Reading a nanobody interface on a PadR family regulator

How does a binder hold on to a surface where acidic side chains crowd beside a tyrosine and a proline? Carboxylates are costly to take out of water without a polar partner, while rings offer surfaces that can be buried. This is the problem posed by a site, mostly loops and helices, on a PadR family transcriptional regulator from Chloroflexota.

The target sequence is: MSLEHAILGFLNYEPMTGYELKKMIDVSINHFWPAVQSQIYKTLFRMEADGWLSVETISQETRPPRKVYTITLKGQNEFLGWLETPQPHSETRIAWLIQLFFAGQMTDEKILTNLRTLLAGYQQRLQAFTEIPDDNREKMKEDDPRDQFFWMLTADFGVAQTIGQVQWLTKVIHAIENHNYTLPTLGKFSK

The starting nanobody is: QVQLVESVGGLVQPGDSLRLSCAASGPTRRFYVMAWFRQVPGKEREFVSHIWRNGVTQYADSVEGRFTISRDSAKRTVYLQMNTLAPEDTAAYYCAASTRPGGVGDLEDRYDSWGQGTLVTVSS

A model of the two together, with the target as the first chain:
């Protein structure tokens, strides 16, 4: 589905190994489309079988053989057609919001334990976005500025969303800590 | 835009070697693939070799093992090292580049920039 199209998108620039694809995914799309290495290789196998990719095994004298994947014409047509196809609105399923909805049945201490753990996770995620990458980021500066704009837009979306979550959780935790259960006006904790 | 200039070809004997070069203008990361094609007069242009910007190469069956495509460290020049030349290698050789992603590299339609061509003659 979308992992296949992400892989096609990377391979539309140049051939890559599964390892290189994993690295590209980890530094680019992982925050909205996570994929583990086993899932990537299983997907590559299926995409080759469907004729979207070709594969060449390259022997190396001092290293294990490596597989280099190249997009085919069929794969390119699939990718470009998919890019032009409007995608449905994603469904949202957030288990900790179910917990929060029924949190009136819990003690404040237990609610706060859960919310503080969640906040710490989002704070760590925000810090990861702000860390300056190594040489990979320097190499991107030589790419097409229009491509860089669209790549960075998805990262900026991730930052904006995470900032909102951190700010919202911080205000909610503070209200509970102070036993302030005043009925909120919608949007009260978004500012 | 992108401009491609091939080196001067030449007249050589069977078994000789010859190195062609093609100098490109513009940012090297926007040359997603660079290639050599050749054309015998009266025949269609045929794929010889290509190199992607990350160094991955492919060769036509007729030249594999004898020809080597490479790029310099600044990736502004692509080379074709032609070893063990034979009379059937006589052709006009063209450098080509694609400044956009996608496509199958051995297809002529992938390339949006072409050199003027340079003649290589292998005498009999």
């Amino acid at each position: 589905m979308s992992l296949e199209h992400a892989i096609l998108g990377f391979l539309n620039y140049e051939p890559m190994t599964g390892y290189e694809l994993k690295k590209m995914i980890d530094v680019s799309i992982n925050h909205f489309w996570p994929a583990v290495q086993s899932q990537i290789y299983k997907t590559l196998f299926r995409m080759e079988a469907d004729g979207w990719l070709s594969v060449e095994t390259i022997s190396q004298e001092t290293r294990p053989p490596r597989k280099v994947y190249t997009i085919t014409l069929k794969g390119q047509n699939e990718f470009l057609g998919w890019l032009e196809t409007p995608q449905p609105h994603s469904e949202t399923r957030i288990a900790w919001l179910i917990q929060l909805f029924f949190a009136g049945q819990m003690t404040d201490e237990k609610i706060l334990t859960n919310l503080r753990t969640l906040l710490a996770g989002y704070q760590q995620r925000l810090q990861a976005f702000t860390e300056i990458p190594d040489d990979n980021r320097e190499k991107m500066k030589e790419d097409d500025p229009r491509d860089q704009f669209f790549w960075m837009l998805t990262a900026d979306f991730g930052v904006a969303q995470t900032i909102g979550q951190v700010q919202w959780l911080t205000k909610v935790i503070h209200a509970i800590e102070n036993h302030n259960y005043t009925l909120p006006t919608l949007g009260k904790f978004s500012k | 835009q992108v401009q491609l200039v091939e080196s001067v070809g030449g007249l050589v004997q069977p078994g000789d070697s010859l190195r062609l070069s093609c100098a490109a203008s513009g940012p090297t990361r926007r040359f997603y693939v660079m290639a050599w094609f050749r054309q015998v007069p009266g025949k269609e242009r045929e794929f010889v070799s290509h190199i992607w910007r990350n160094g991955v190469t492919q060769y036509a069956d007729s030249v594999e093992g004898r020809f080597t495509i490479s790029r310099d460290s600044a990736k502004r020049t692509v080379y074709l090292q032609m070893n063990t030349l034979a009379p059937e290698d006589t052709a006009a050789y063209y450098c080509a580049a694609s400044t956009r992603p996608g496509g199958v590299g051995d297809l002529e339609d992938r390339y949006d920039s072409w050199g003027q061509g340079t003649l290589v003659t292998v005498s009999s």

All structures and binding effects here are computed, and only experiments could confirm them. Numbering runs sequentially along each chain, without an antibody numbering scheme. Each trial makes a swap in the parent sequence, meaning the best design so far, and is compared with it. CDR1, CDR2 and CDR3 are the nanobody's binding loops.

What happens with phenylalanine in place of Arg29, a CDR1 residue that lies against the target's Glu142 and forms a salt bridge with its Asp143? Predicted binding is weaker. The ring only grazes Glu142, and although the binder's Arg30 now meets Asp143, that probably cannot make up for the lost charge pair.

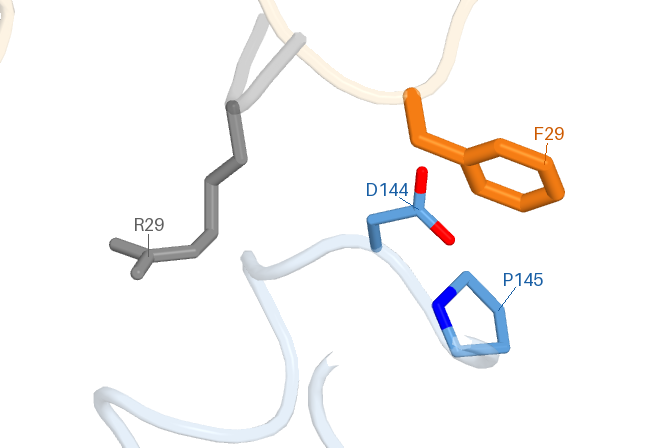
Phenylalanine in place of Arg29 near target Asp144 and Pro145, with the old binder laid onto the new pose (in close-ups, the old side chain is gray, the new one orange and target residues blue). In every panel, a dashed line is a polar contact in that particular model; the description keeps to bonds found in a majority of the models.

In CDR3, how does tyrosine fare in place of Val104, which rests on the target's Leu73? Computed binding is about the same, so the parent sequence stays. The tyrosine brushes target Ile71 and Thr72, while the binder's Arg30 adds a hydrogen bond to the Glu142 backbone and contact with Asp143. The larger ring seems to find little to grip.

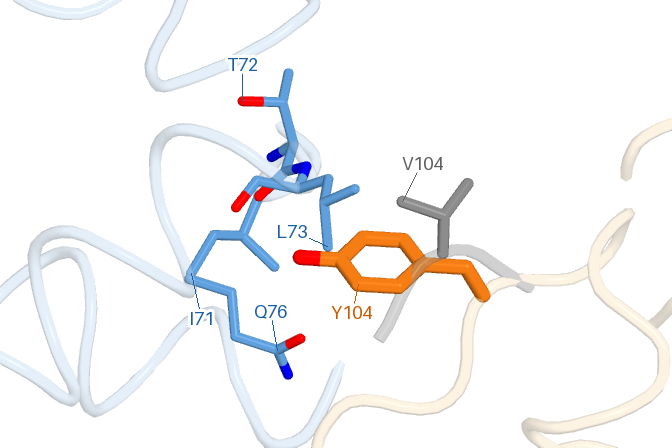
Tyrosine in place of Val104, with target Ile71, Thr72, Leu73 and Gln76.

Gly102 of CDR3 makes a backbone-to-backbone hydrogen bond with the target's Asn12. What does leucine in place of Gly102 do? Computed binding goes down sharply, and the binder has no reliable placement. Glycine allows close approach and unusual backbone angles, either of which this bond may require.

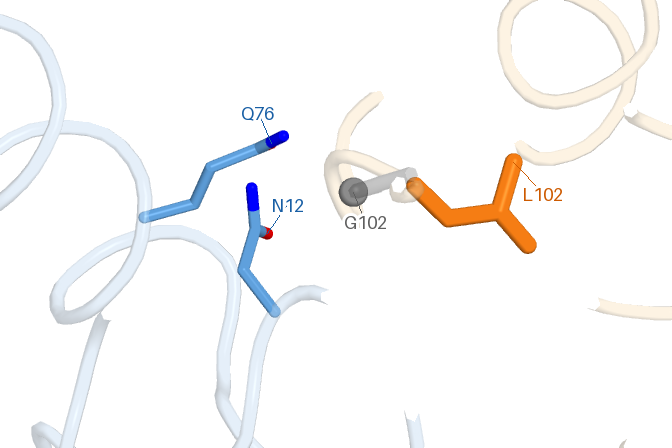
Leucine in place of Gly102, with target Asn12 and Gln76.

What about isoleucine in place of Arg53, the CDR2 residue that lies along the target's Glu14 and forms salt bridges with it and Asp143? Predicted binding is much weaker, with no dependable model of the complex. A short hydrocarbon cannot pair with either carboxylate, which probably explains the drop.

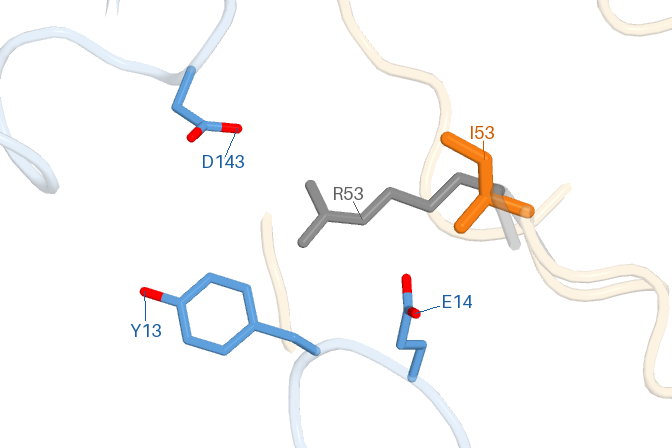
Isoleucine in place of Arg53, with target Tyr13, Glu14 and Asp143.

Arg30 in CDR1 presses against the target's Asp144 and forms a salt bridge with it. How does lysine in place of Arg30 compare? Computed binding goes down, and the binder's position becomes uncertain. Lysine keeps the positive charge, so charge alone does not appear to decide what suits this position.

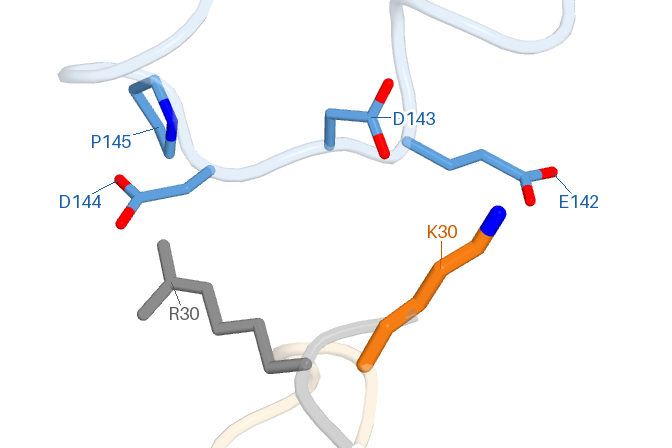
Lysine in place of Arg30, laid onto the earlier design's pose, with target Glu142, Asp143, Asp144 and Pro145.

What follows from isoleucine in place of Tyr32, a CDR1 residue that leans on the target's Tyr13? Predicted binding is weaker. Isoleucine still touches Tyr13, and the binder even gains contacts: Arg30 meets Glu142 and pairs with Asp143, and Val104 reaches Thr72. These do not explain the loss, though a branched side chain may fit less well than tyrosine.

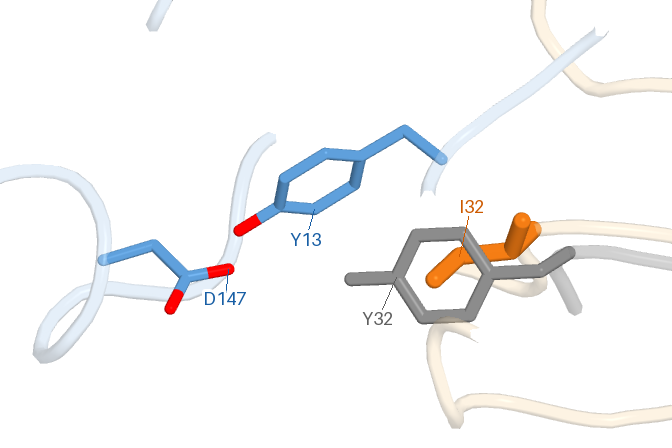
Isoleucine in place of Tyr32, with target Tyr13 and Asp147.

And phenylalanine in place of Tyr32, at that same contact with target Tyr13? Computed binding goes down, and no trustworthy pose emerges. Only the hydroxyl has been removed, which suggests that it matters, although it has no evident hydrogen bond to the target in the parent sequence.

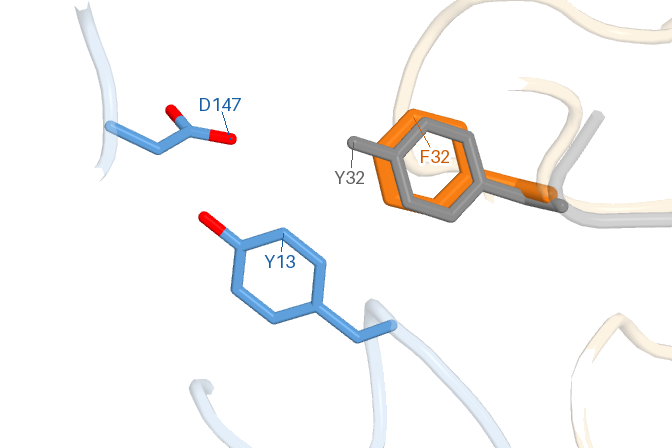
Phenylalanine in place of Tyr32, with target Tyr13 and Asp147.

Trp52 in CDR2 covers the target's Glu14 and Pro15. What is the effect of tyrosine in place of Trp52? Predicted binding is weaker, and the arrangement of the complex is uncertain. Proline often sits well against an aromatic face, and the smaller ring may cover this stretch less fully.

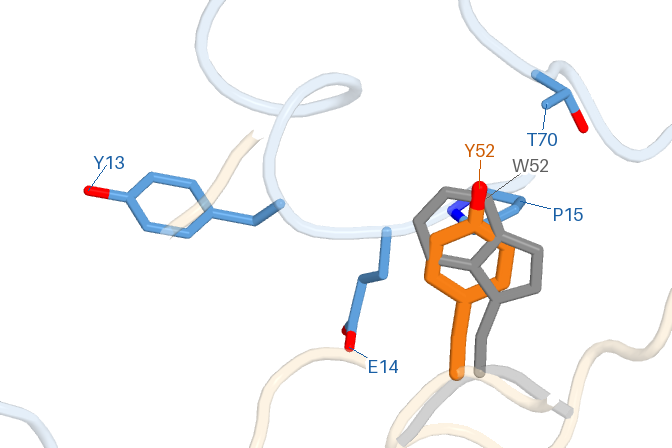
Tyrosine in place of Trp52, with target Tyr13, Glu14, Pro15 and Thr70.

How does the design respond to tyrosine in place of Arg53, the salt-bridge partner of target Glu14 and Asp143? Computed binding falls steeply, leaving no credible pose. Tyrosine can donate a hydrogen bond but, like isoleucine, is uncharged, so a positive group between these acids is probably what counts.

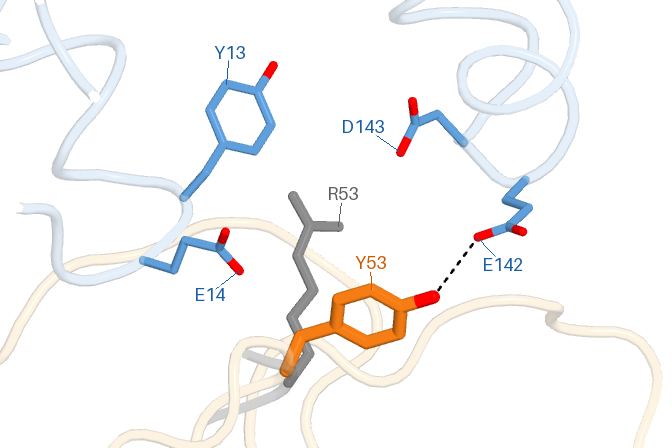
Tyrosine in place of Arg53, with target Tyr13, Glu14, Glu142 and Asp143.

What comes of asparagine in place of Arg30, which pairs with the target's Asp144? Predicted binding is essentially unchanged, and the swap is not kept. Asparagine just skims Glu142, Asp143 and Asp144. The salt bridge therefore looks dispensable in this parent sequence, and the contacts do not explain why a neutral amide does better than lysine.

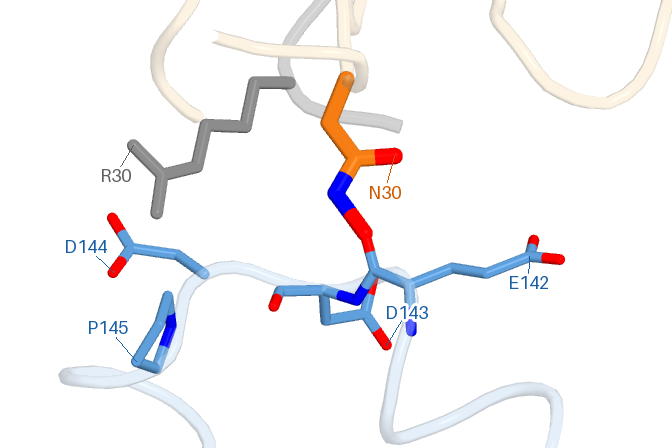
Asparagine in place of Arg30, with target Glu142, Asp143, Asp144 and Pro145.

Pro101 in CDR3 sits against the target's Tyr13. Where does isoleucine in place of Pro101 lead? Predicted binding is far weaker, and the binder cannot be placed with confidence. Both residues are nonpolar, but proline also restrains the backbone, and may thereby position neighboring Gly102 for its hydrogen bond.

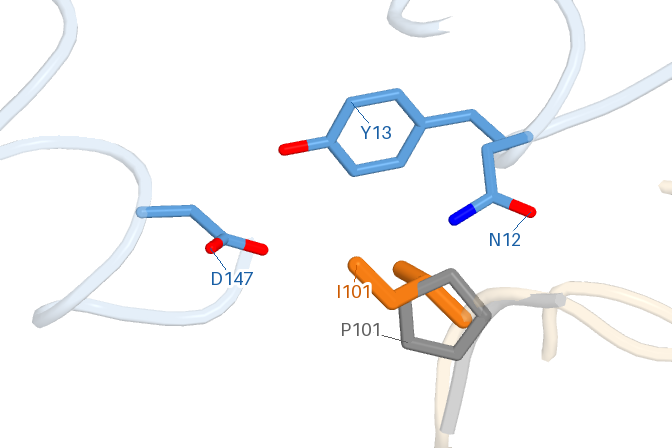
Isoleucine in place of Pro101, with target Asn12, Tyr13 and Asp147.

What does methionine in place of Trp52 make of the contact with target Glu14 and Pro15? Computed binding goes down a long way, without a settled pose. Taken with the milder loss for tyrosine, this suggests that a broad, rigid ring suits the spot better than a flexible chain.

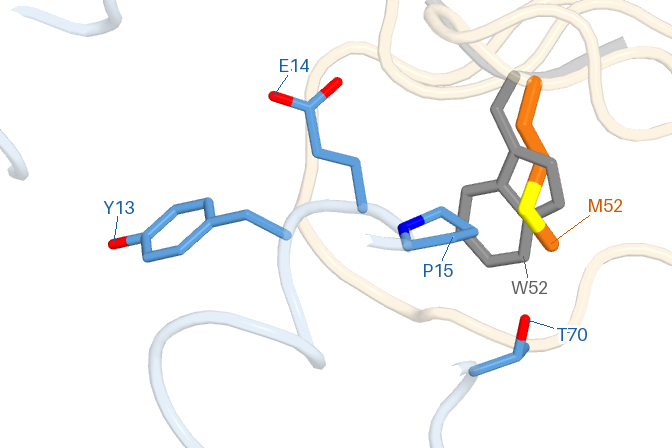
Methionine in place of Trp52, with target Tyr13, Glu14, Pro15 and Thr70.

How does isoleucine do in place of Val104, the CDR3 contact with the target's Leu73? Predicted binding is stronger, and this becomes the parent sequence. The side chain now rests on target Gln76 instead. Isoleucine keeps valine's branching near the backbone and reaches a little farther, which may let the loop settle better beside this helix.

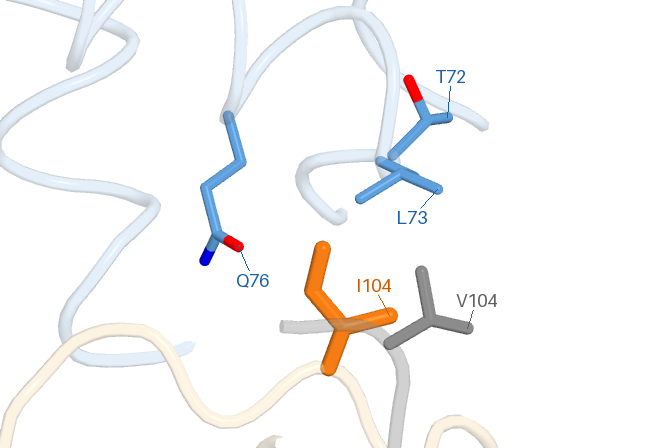
Isoleucine in place of Val104, with target Thr72, Leu73 and Gln76.

Val56 in CDR2 touches the target's Pro15. What happens with isoleucine in place of Val56? Computed binding goes down greatly. Isoleucine contacts both Pro15 and Val68, but the binder shifts, and the hydrogen bonds that its Gly102 backbone and Arg110 make to target Gln76 in the parent sequence disappear. The extra bulk may buy local contact at the expense of the fit elsewhere.

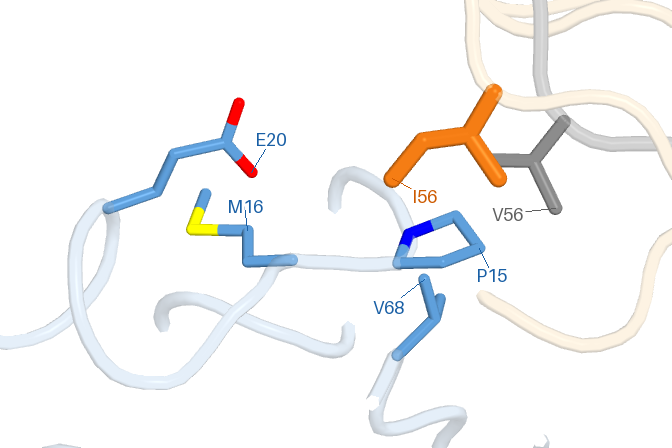
Isoleucine in place of Val56, with target Pro15, Met16, Glu20 and Val68.

What about threonine in place of Ile104, which rests on the target's Gln76? Computed binding goes up, and the swap is carried forward. Threonine has no lasting target contact, and the binder repositions. Its Thr28 meets Glu142, and its Arg30 hydrogen bonds to the backbones of Lys139 and Glu142. Meanwhile its Arg53 loses the Asp143 salt bridge, Asn54 leaves Glu14 and Val56 leaves Pro15. The benefit seems to come from the new seating, with a small polar residue perhaps comfortable at a position left exposed.

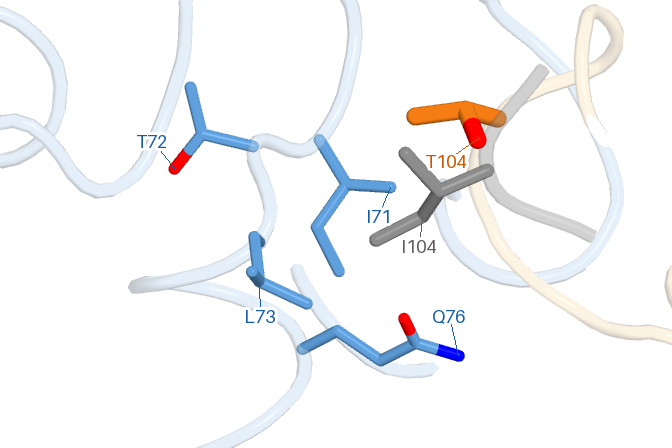
Threonine in place of Ile104, with target Ile71, Thr72, Leu73 and Gln76.

Gly105 in CDR3 has no regular contact with the target. What does alanine in place of Gly105 bring? Predicted binding is stronger, and the parent sequence now carries both Thr104 and Ala105. Alanine also stays clear of the target, but the binder's Tyr32 gains a hydrogen bond to Asp143, and its Gly103 backbone gains one to Gln76. Alanine permits fewer backbone conformations than glycine, so it may steady the loop.

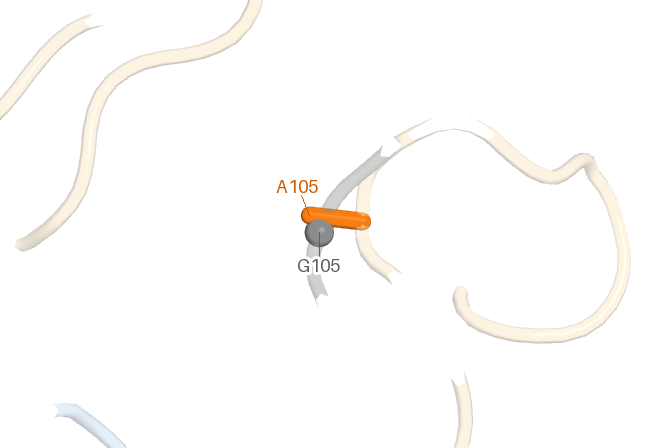
Alanine in place of Gly105, with no target residue close enough to be drawn.

The binder's Tyr32 now lies against target Tyr13 and Glu14 and hydrogen bonds to Asp143. How does glycine in place of Tyr32 fare? Computed binding drops heavily, and no reliable pose remains. Ring and hydroxyl vanish together, which probably explains why the loss exceeds those seen with isoleucine and phenylalanine in an earlier parent sequence.

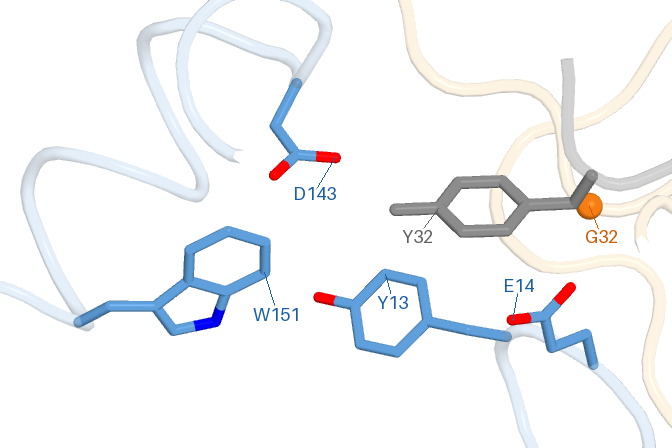
Glycine in place of Tyr32, with target Tyr13, Glu14, Asp143 and Trp151.

What results from arginine in place of Gly103, the CDR3 residue whose backbone hydrogen bonds to the target's Gln76? Predicted binding is weaker, so the parent sequence stays. The arginine makes only glancing contact with Leu73 and Gln76, and the backbone bond is gone, though the binder's Arg30 adds contact with Asp143. A long side chain may disturb the turn while finding no acid to pair with.

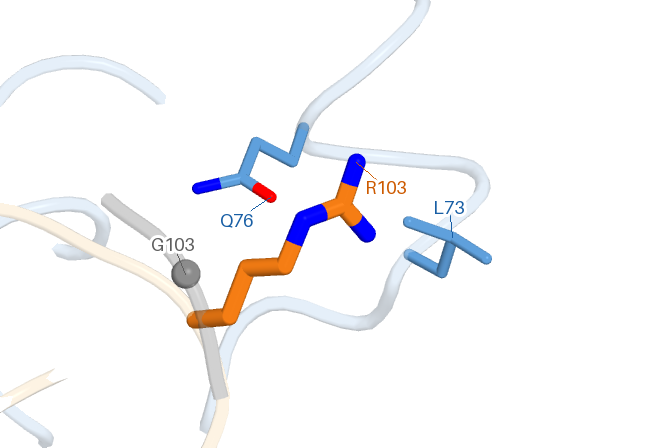
Arginine in place of Gly103, with target Leu73 and Gln76.

The best design overall has threonine in place of Val104 and alanine in place of Gly105. Its predicted binding is much stronger than that of the starting nanobody, though confidence in the modelled interface is only moderate.

Its sequence is: QVQLVESVGGLVQPGDSLRLSCAASGPTRRFYVMAWFRQVPGKEREFVSHIWRNGVTQYADSVEGRFTISRDSAKRTVYLQMNTLAPEDTAAYYCAASTRPGGTADLEDRYDSWGQGTLVTVSS

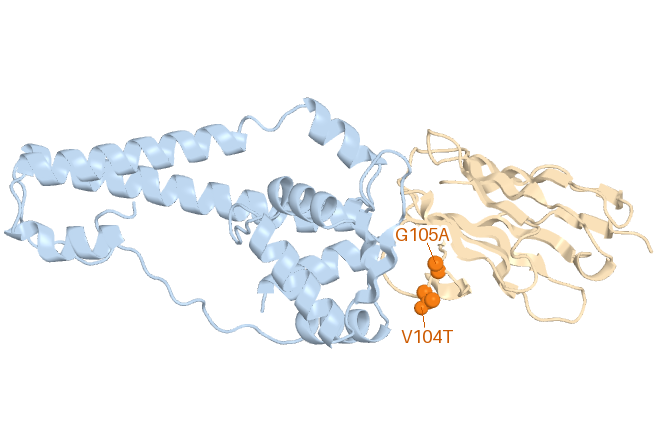
The whole final complex, with the target pale blue, the binder pale orange and the side chains that differ from the start as orange spheres.

For this target, the predictions favor rings and close backbone contact along its stretch from Asn12 to Pro15. On the binder, that means tryptophan at 52 over Glu14 and Pro15, tyrosine at 32 against Tyr13 with its hydroxyl available to Asp143, and proline at 101 against Asn12 and Tyr13. Glycines at 102 and 103 offer backbone hydrogen bonds to Asn12 and Gln76, and valine at 56 touches Val68.

The target's acids are met by the binder's arginines. Arg53 pairs with Glu14 and tolerates neither uncharged replacement tried. Arg30 pairs with Asp143, although asparagine serves about as well in the starting design. Arg100 pairs with Asp144 and Asp147, but like the binder's Thr28, Asn54 and Arg110, it contacts the target without having been tested by a swap.

The predictions argue against smaller side chains at binder positions 32 and 52, more bulk at 56, 102 or 103, loss of the proline at 101, phenylalanine at 29 and lysine at 30. They favor threonine at 104 and alanine at 105, small residues that make no steady contact themselves and probably help by shaping how the rest of the binder meets the target.